# Mutating a minibinder against an alginate lyase domain-containing protein

The target was an alginate lyase domain-containing protein from unclassified Ignavibacteria.

Target sequence: MFLDRSNEAKSYLESVSKKRIDLQIKEDGKQLEELKRTKAMSYTLFNLKAYFKLSVLADKVGLDLWNYNGKNGGSIRKALDYFLPFVQDSTKWEYQQIESFKNDDVYPLLVIAKKKYDEKTYGDWIRKIFPDNIKISIQNFL

Starting binder sequence: DDDDDDDDDDDDEMFRRIERLARKLARVVADGGASEEEAVEAVFELAKMMEKHPNSMFLNYFLDRAEEAMRRRRQ

Backbone model:
Amino acid sequence: MFLDRSNEAKSYLESVSKKRIDLQIKEDGKQLEELKRTKAMSYTLFNLKAYFKLSVLADKVGLDLWNYNGKNGGSIRKALDYFLPFVQDSTKWEYQQIESFKNDDVYPLLVIAKKKYDEKTYGDWIRKIFPDNIKISIQNFL
Amino acid sequence: DDDDDDDDDDDDEMFRRIERLARKLARVVADGGASEEEAVEAVFELAKMMEKHPNSMFLNYFLDRAEEAMRRRRQ
């Protein structure tokens, strides 16, 4: 009885997580609900952090969200890839950002992306965005 | 002259519920599923919260609180 419920819990988490990706991340990686905010760049990072933390948790219960391609063509990887050029050069940011953008929390995402996606690609992004060996503590993600 | 105190009270209770769920999840993850029943219920509660609150703010707040709770248990 409880063993069947464990499978149901995992399936429920899978369903709602994939639905969230389907609804929130478009084919070009844009997270449209975040882009409506007055601090859209900050909220894009905020929601990316949530997806990374969710995905680390999902790994622990055998659910791979890292490589899920959503029904609308979006994915967590695409959301990251959309965002990184603007982290590198914020003068190209297309939406509102009424406060200074702080890029500190991008670093731990890139460290994780090296492990989960591609070591060269995201290692190159680390060097582009953090070229002076900025010592940034890696957050513990679940 | 509108006062949104009632909305603030609802938010406080919601954040307290999120905090309790985060601590429950931290025990499940940190203790390696010391209770299968707790693990199952924590996953159900997470899935329910995600479905009920599609806003990114609640999910990120929950996951930040869970991460902090796990960090404290590892020290």

Every structure described here, and every gain, loss or lack of change in binding, was computed rather than measured.

## Asn60Gly

The Asn60Gly mutant was predicted to bind more strongly than the starting design, the first baseline. Asn60, in the binder's fourth helix, had rested against target Phe46 and Ala50, which glycine only grazed. Meanwhile, binder Met57 gained contact with target Arg37. Removing the side chain may have let this end of the helix settle closer to the target. The mutant became the baseline.

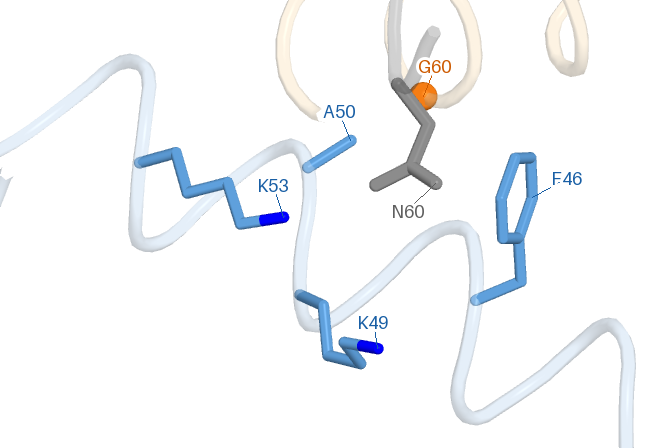
Asn60Gly beside target Phe46, Lys49, Ala50 and Lys53, with the old side chain in gray, the new one in orange and target residues in blue. Here and below, any dashes link polar atoms that lie close in one sampled model; the text goes by what most predictions agree on, which may be fewer bonds.

## Gly60Trp

Gly60Trp made predicted binding weaker. Tryptophan lay against target Phe46, but binder Met57 lost target Arg37, and binder Asp64 lost its salt bridge to target Lys53. The large ring probably propped the helix away from the surface. Gly60 was retained.

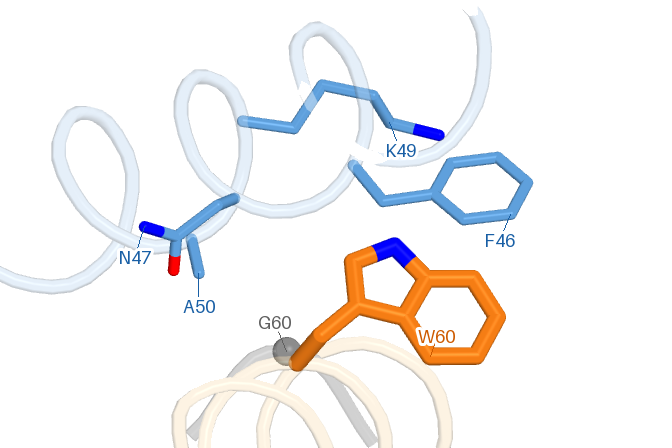
Gly60Trp with target Phe46, Asn47, Lys49 and Ala50.

## Phe44Asp + Gly60Ala + Glu67Ile

It would seem that Phe44Asp + Gly60Ala + Glu67Ile left predicted affinity much lower. In the binder's third helix, Phe44 had covered target Glu8, Ala9 and Tyr12, whereas aspartate scarcely reached the latter two. Ala60 met target Phe46. In the fourth helix, Ile67 touched target Lys53 and Leu142 but could not reproduce glutamate's salt bridge to the lysine. Either a charge on a largely nonpolar patch or the lost polar partner for Lys53 could have been costly. None of the mutations was kept.

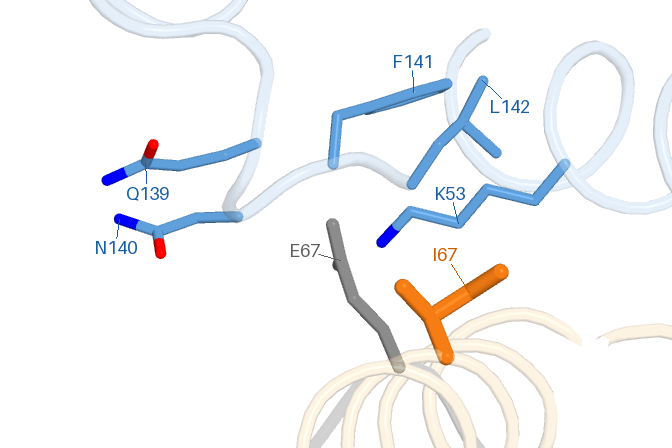
Glu67Ile with target Lys53, Asn140, Phe141 and Leu142.

## Glu67Gln

With Glu67Gln, the modelled association seemed to hold. Glutamine replaced the salt bridge to target Lys53 with a hydrogen bond and formed another to the backbone of target Asn140. Binder Met70, Arg71 and Arg74 also reached the target's C-terminal loop. A neutral amide could apparently stand in for the acid, but without a net gain the baseline stayed as it was.

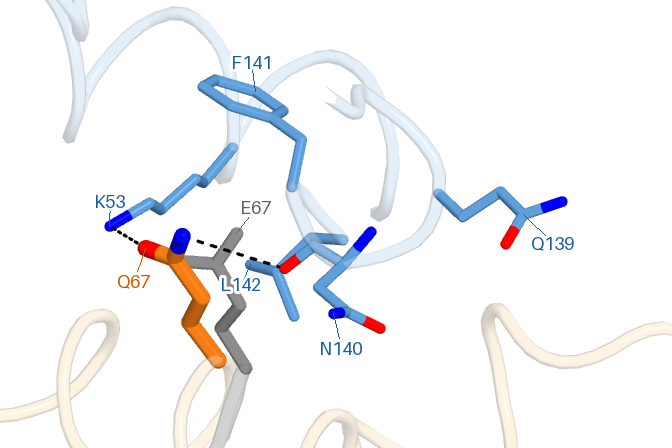
Glu67Gln with target Lys53 and the loop from Gln139 to Leu142.

## Glu37Leu + Ala47Leu + Ala66Leu

The Glu37Leu + Ala47Leu + Ala66Leu mutant was a far weaker predicted binder than the baseline. Leu37 touched target Phe2 as glutamate had, Leu47 extended alanine's contact with target Tyr12 to Leu13, and Leu66 reached target Leu142. However, binder Leu25, Val43 and Leu46 lost their contacts with target Leu57, Ala9 and Leu13, respectively. Extra bulk at position 47 may have lifted the third helix, although that mutation was not tested alone. The mutant was discarded.

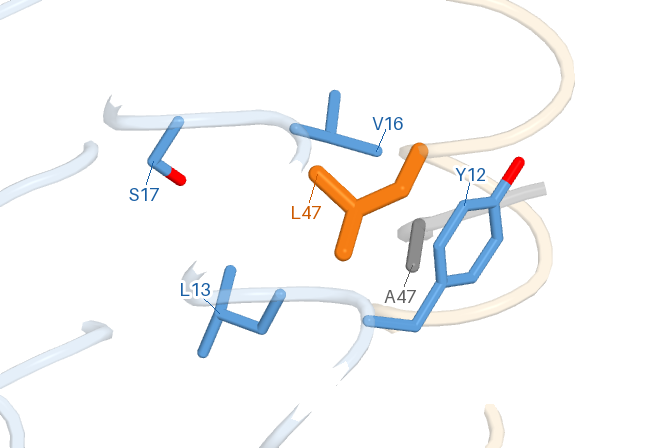
Ala47Leu with target Tyr12, Leu13, Val16 and Ser17.

## Ala47Val + Glu67Arg

Ala47Val + Glu67Arg made computed binding much weaker. Val47 added contacts with target Leu13 and Val16, but binder Leu46, Lys48 and Met50 each lost one, again suggesting crowding. Arg67 put a positive charge beside target Lys53, turning an attraction into a likely repulsion. Either mutation could have contributed, and neither was kept.

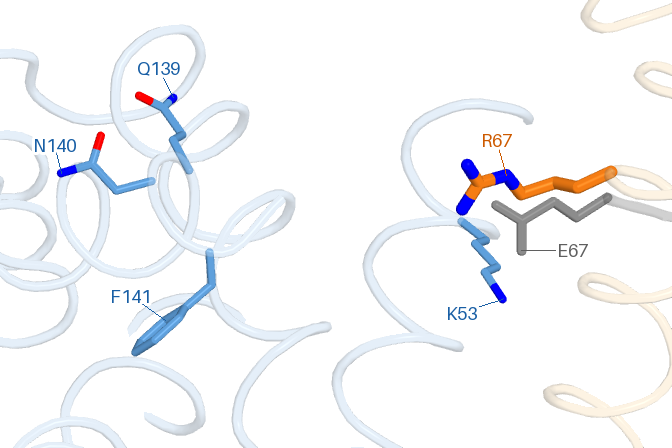
Glu67Arg with target Lys53, Gln139, Asn140 and Phe141.

## Asp64Gln

It would seem that Asp64Gln left predicted affinity where it was. Asp64, in the binder's fourth helix, had formed a salt bridge with target Lys53, while glutamine only brushed that lysine and Phe46. The bridge appeared dispensable, perhaps because binder Glu67 still paired with the same lysine. The baseline was unchanged.

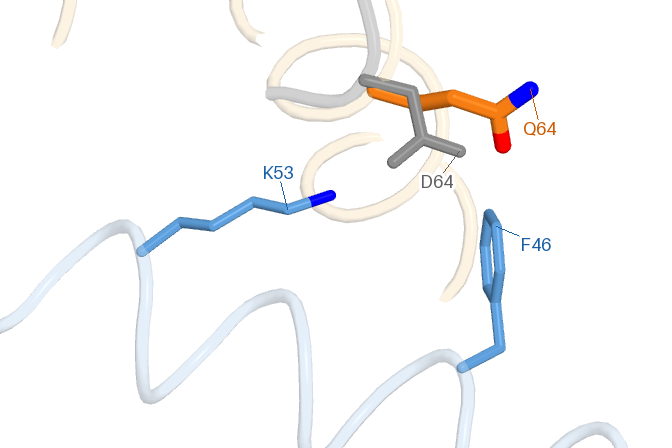
Asp64Gln with target Phe46 and Lys53.

## Glu51Arg + Met57Ser

With Glu51Arg + Met57Ser, the modelled association seemed to deteriorate. Glu51, near the end of the binder's third helix, had hydrogen-bonded to target Tyr12 and lain against Val16. Arginine only leaned on the tyrosine. Ser57 formed a hydrogen bond to target Arg37 but gave up methionine's packing against Arg37 and Tyr43. The new bond apparently did not repay these losses, and both mutations were dropped.

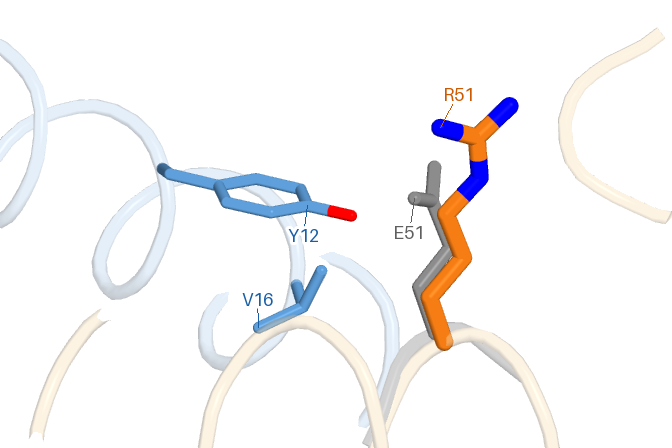
Glu51Arg with target Tyr12 and Val16.

## Gly60Asn + Tyr61Lys

The Gly60Asn + Tyr61Lys mutant was predicted to bind more weakly than the baseline. Asn60 regained target Phe46 and Ala50, while Lys61, like the tyrosine before it, hardly met Phe46. Binder Met57 again lost target Arg37, and binder Glu41 lost its salt bridge to target Arg5. This agreed with a preference for glycine at position 60, though Lys61 may have contributed. The baseline stood.

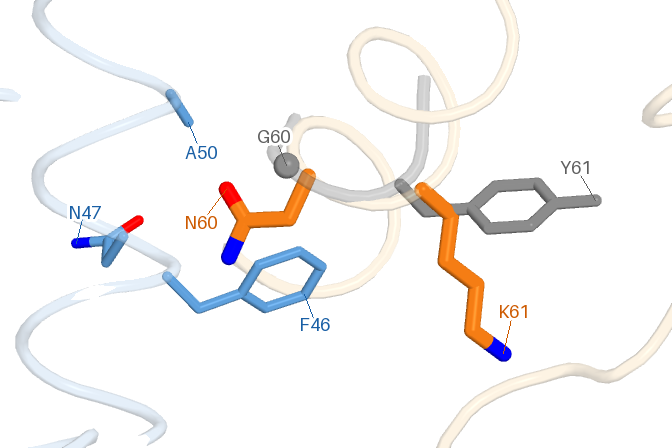
Gly60Asn + Tyr61Lys with target Phe46, Asn47 and Ala50.

## Val43Ile + Lys48Glu + Ala66Leu

Val43Ile + Lys48Glu + Ala66Leu made predicted binding much stronger. In the binder's third helix, Ile43 kept valine's contacts with target Ala9 and Leu13 and also reached Val61, plausibly filling a hydrophobic gap. Glu48 made less contact with target Tyr12 than lysine had, and Leu66 only skimmed target Leu57. Binder Met57 gained target Phe46, while the bridge from binder Glu41 to target Arg5 disappeared. These modest shifts did not fully explain so large a gain or single out one mutation. All three entered the baseline.

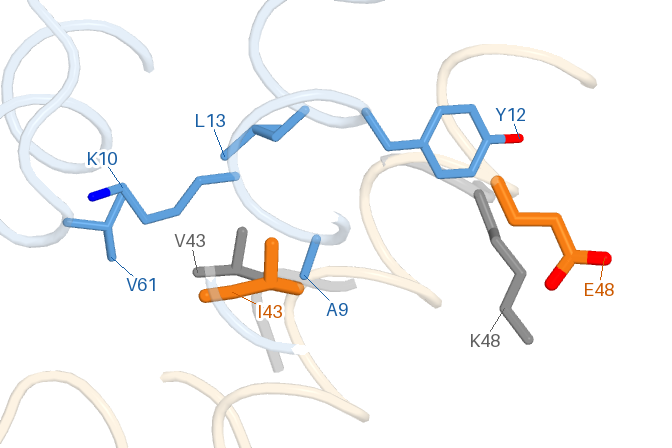
Val43Ile + Lys48Glu with target Ala9, Lys10, Tyr12, Leu13 and Val61.

## Asp1Ser

It would seem that Asp1Ser left computed affinity unchanged. Neither residue made a lasting contact with the target from the binder's N-terminal loop, so there was little to gain or lose. Asp1 remained.

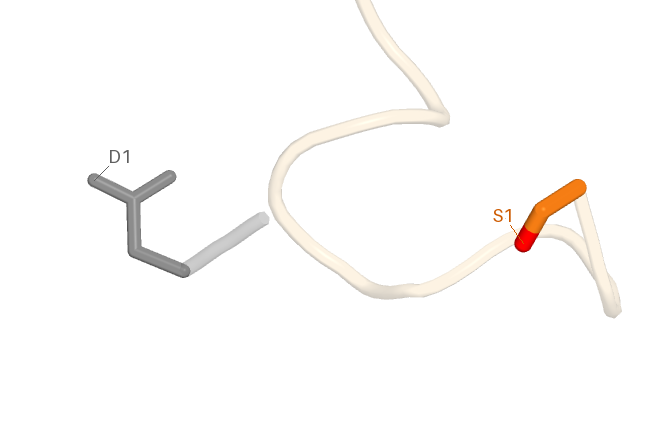
Asp1Ser, with the old binder laid onto the new pose and no target residue near enough to draw.

## Glu67Leu

With Glu67Leu, the modelled association seemed to deteriorate sharply. Leucine nestled against target Asn140 and Phe141 but abandoned the salt bridge to Lys53. This single mutation, together with the earlier tolerance of glutamine, suggested that position 67 needed to accept a hydrogen bond from the lysine, with or without a negative charge. The leucine was not kept.

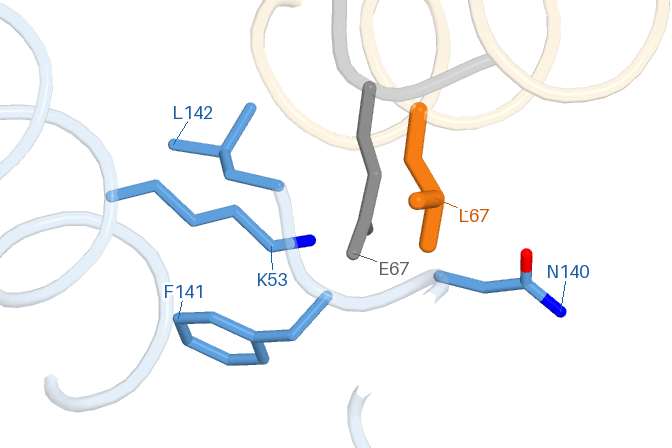
Glu67Leu with target Lys53, Asn140, Phe141 and Leu142.

## Glu51Val + His53Tyr + Leu66Ile

The Glu51Val + His53Tyr + Leu66Ile mutant was a weaker predicted binder than the baseline. Val51 still touched target Tyr12 and Val16 but could not hydrogen-bond to the tyrosine. In the binder's connecting loop, Tyr53 preserved the backbone hydrogen bond to target Arg20, although neighboring Pro54 lost its bond to target Gln24. Ile66, like leucine, made only glancing contact. The lost hydrogen bonds offered a plausible explanation, and the mutant was set aside.

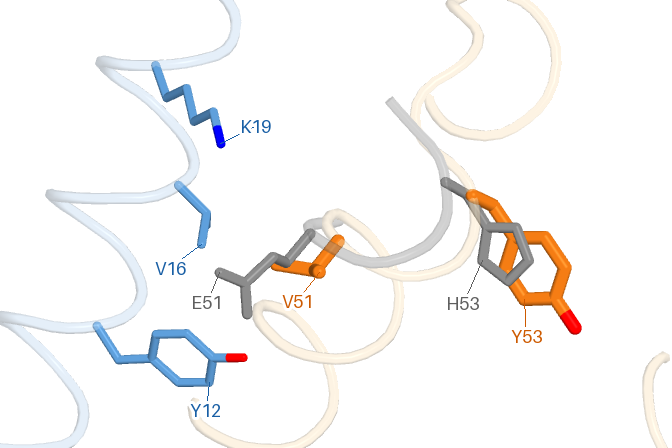
Glu51Val + His53Tyr with target Tyr12, Val16 and Lys19.

## Glu51Phe + Leu59Glu

Glu51Phe + Leu59Glu made computed binding much weaker. Phe51 kept target Val16 but lost Tyr12 altogether. In the binder's fourth helix, Glu59 gained a salt bridge to target Arg20 while giving up leucine's contact with Ala50. Binder Ser56 and Met57 both lost target Arg37. Any benefit from the new ion pair was apparently outweighed, perhaps partly by the cost of burying a carboxylate. Neither mutation was carried forward.

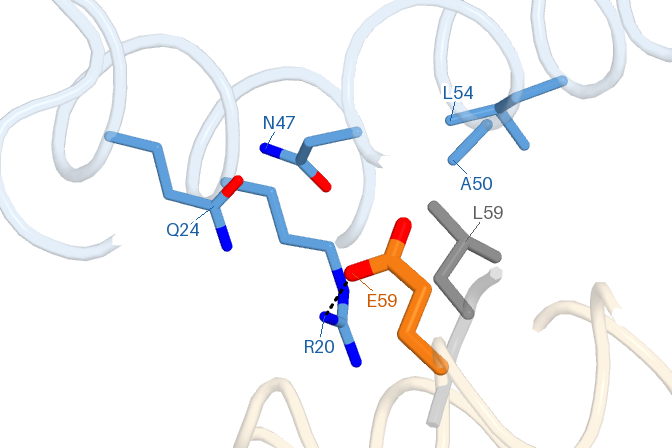
Leu59Glu with target Arg20, Gln24, Asn47, Ala50 and Leu54.

## Phe44Val + Glu67Gln

It would seem that Phe44Val + Glu67Gln left predicted affinity higher. Val44 gave up target Arg5 and Glu8 but, unlike the earlier aspartate, stayed against Ala9 and Tyr12. Gln67 hydrogen-bonded to target Lys53 and the backbone of Phe141. Binder Glu48 gained contact with target Tyr12, and binder Arg74 with target Asn140. Glu67Gln alone had been neutral, but on an earlier baseline, so the gain could not be assigned to valine. Both mutations joined the baseline.

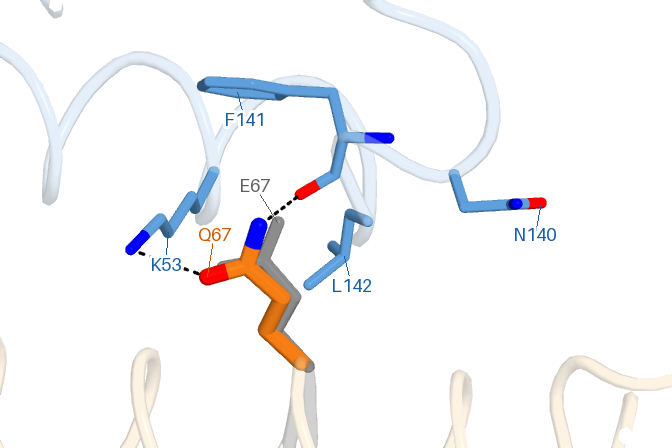
Glu67Gln with target Lys53, Asn140, Phe141 and Leu142.

## Asp64Asn

With Asp64Asn, the modelled association seemed to hold. The salt bridge to target Lys53 became a hydrogen bond. Since position 67 was now neutral too, the lysine apparently did not require a charged partner at either site. Asp64 was retained.

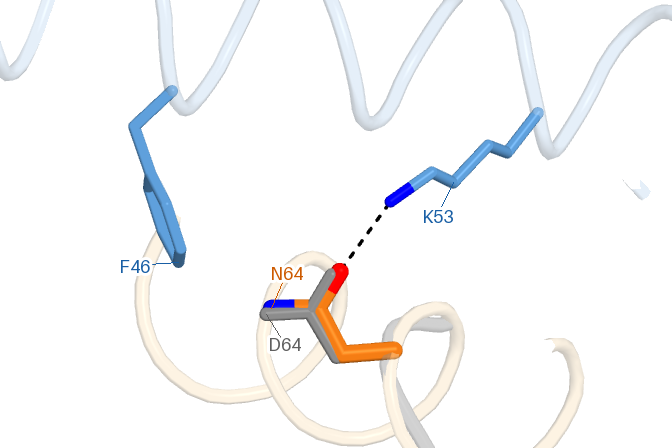
Asp64Asn with target Phe46 and Lys53.

## Glu48Arg

The Glu48Arg mutant was no different from the baseline in predicted binding. Glutamate had rested on target Tyr12, and arginine made only slight contact with it. Tolerance of a charge reversal suggested that this position contributed little. Glu48 stayed.

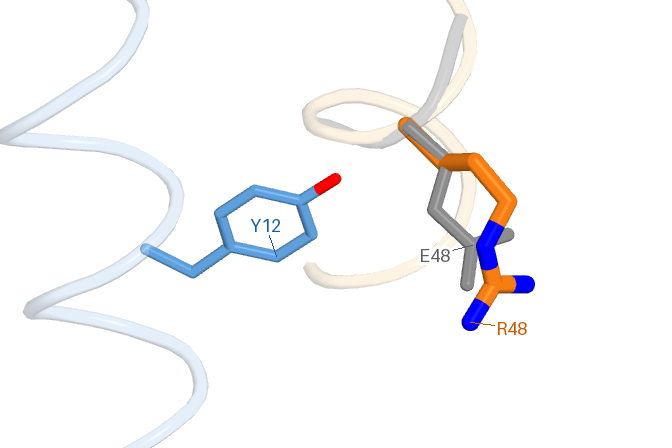
Glu48Arg with target Tyr12.

## The final design

The best design carried Val43Ile, Phe44Val, Lys48Glu, Asn60Gly, Ala66Leu and Glu67Gln. It was predicted to bind far more strongly than the starting design, with a confidently modelled interface.

Final binder sequence: DDDDDDDDDDDDEMFRRIERLARKLARVVADGGASEEEAVEAIVELAEMMEKHPNSMFLGYFLDRLQEAMRRRRQ

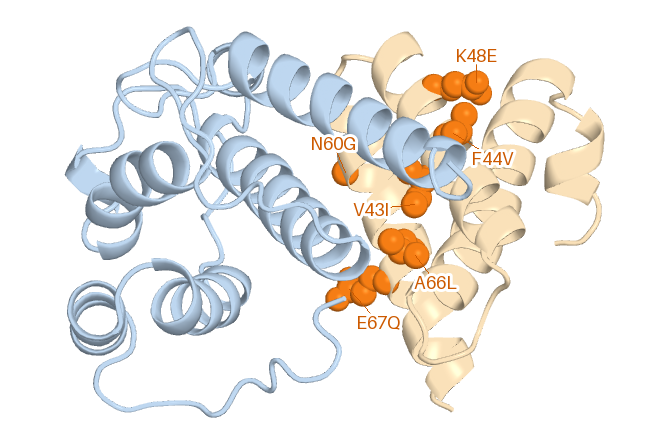
The final complex, with the target in pale blue, the binder in pale orange and side chains that differ from the start as orange spheres.

## What the predictions favored

Along the binder's third helix, the predictions favored closely fitted nonpolar side chains against target Ala9, Tyr12, Leu13 and Val61: Ile43, Val44 and a small Ala47. Every mutant that enlarged position 47, put aspartate at 44 or removed Glu51's hydrogen bond to target Tyr12 fared worse, although each carried other mutations too. Binder Met50 and Leu63, never varied, covered the neighboring surface around target Leu54, and the connecting loop held target Arg20 and Gln24 through its backbone.

In the fourth helix, the predictions favored glycine over asparagine or tryptophan at position 60. The best design also kept Met57 against target Arg37, Tyr43 and Phe46, Leu59 against Arg20, and Leu66 against Leu57 and Leu142. Position 67 did best with a hydrogen-bond acceptor for target Lys53, either glutamate or glutamine, while positions 1, 48 and 64 tolerated the changes tried. The main things to avoid were a hydrophobic or positive side chain at position 67, and bulk that gained a local contact while displacing its neighbors.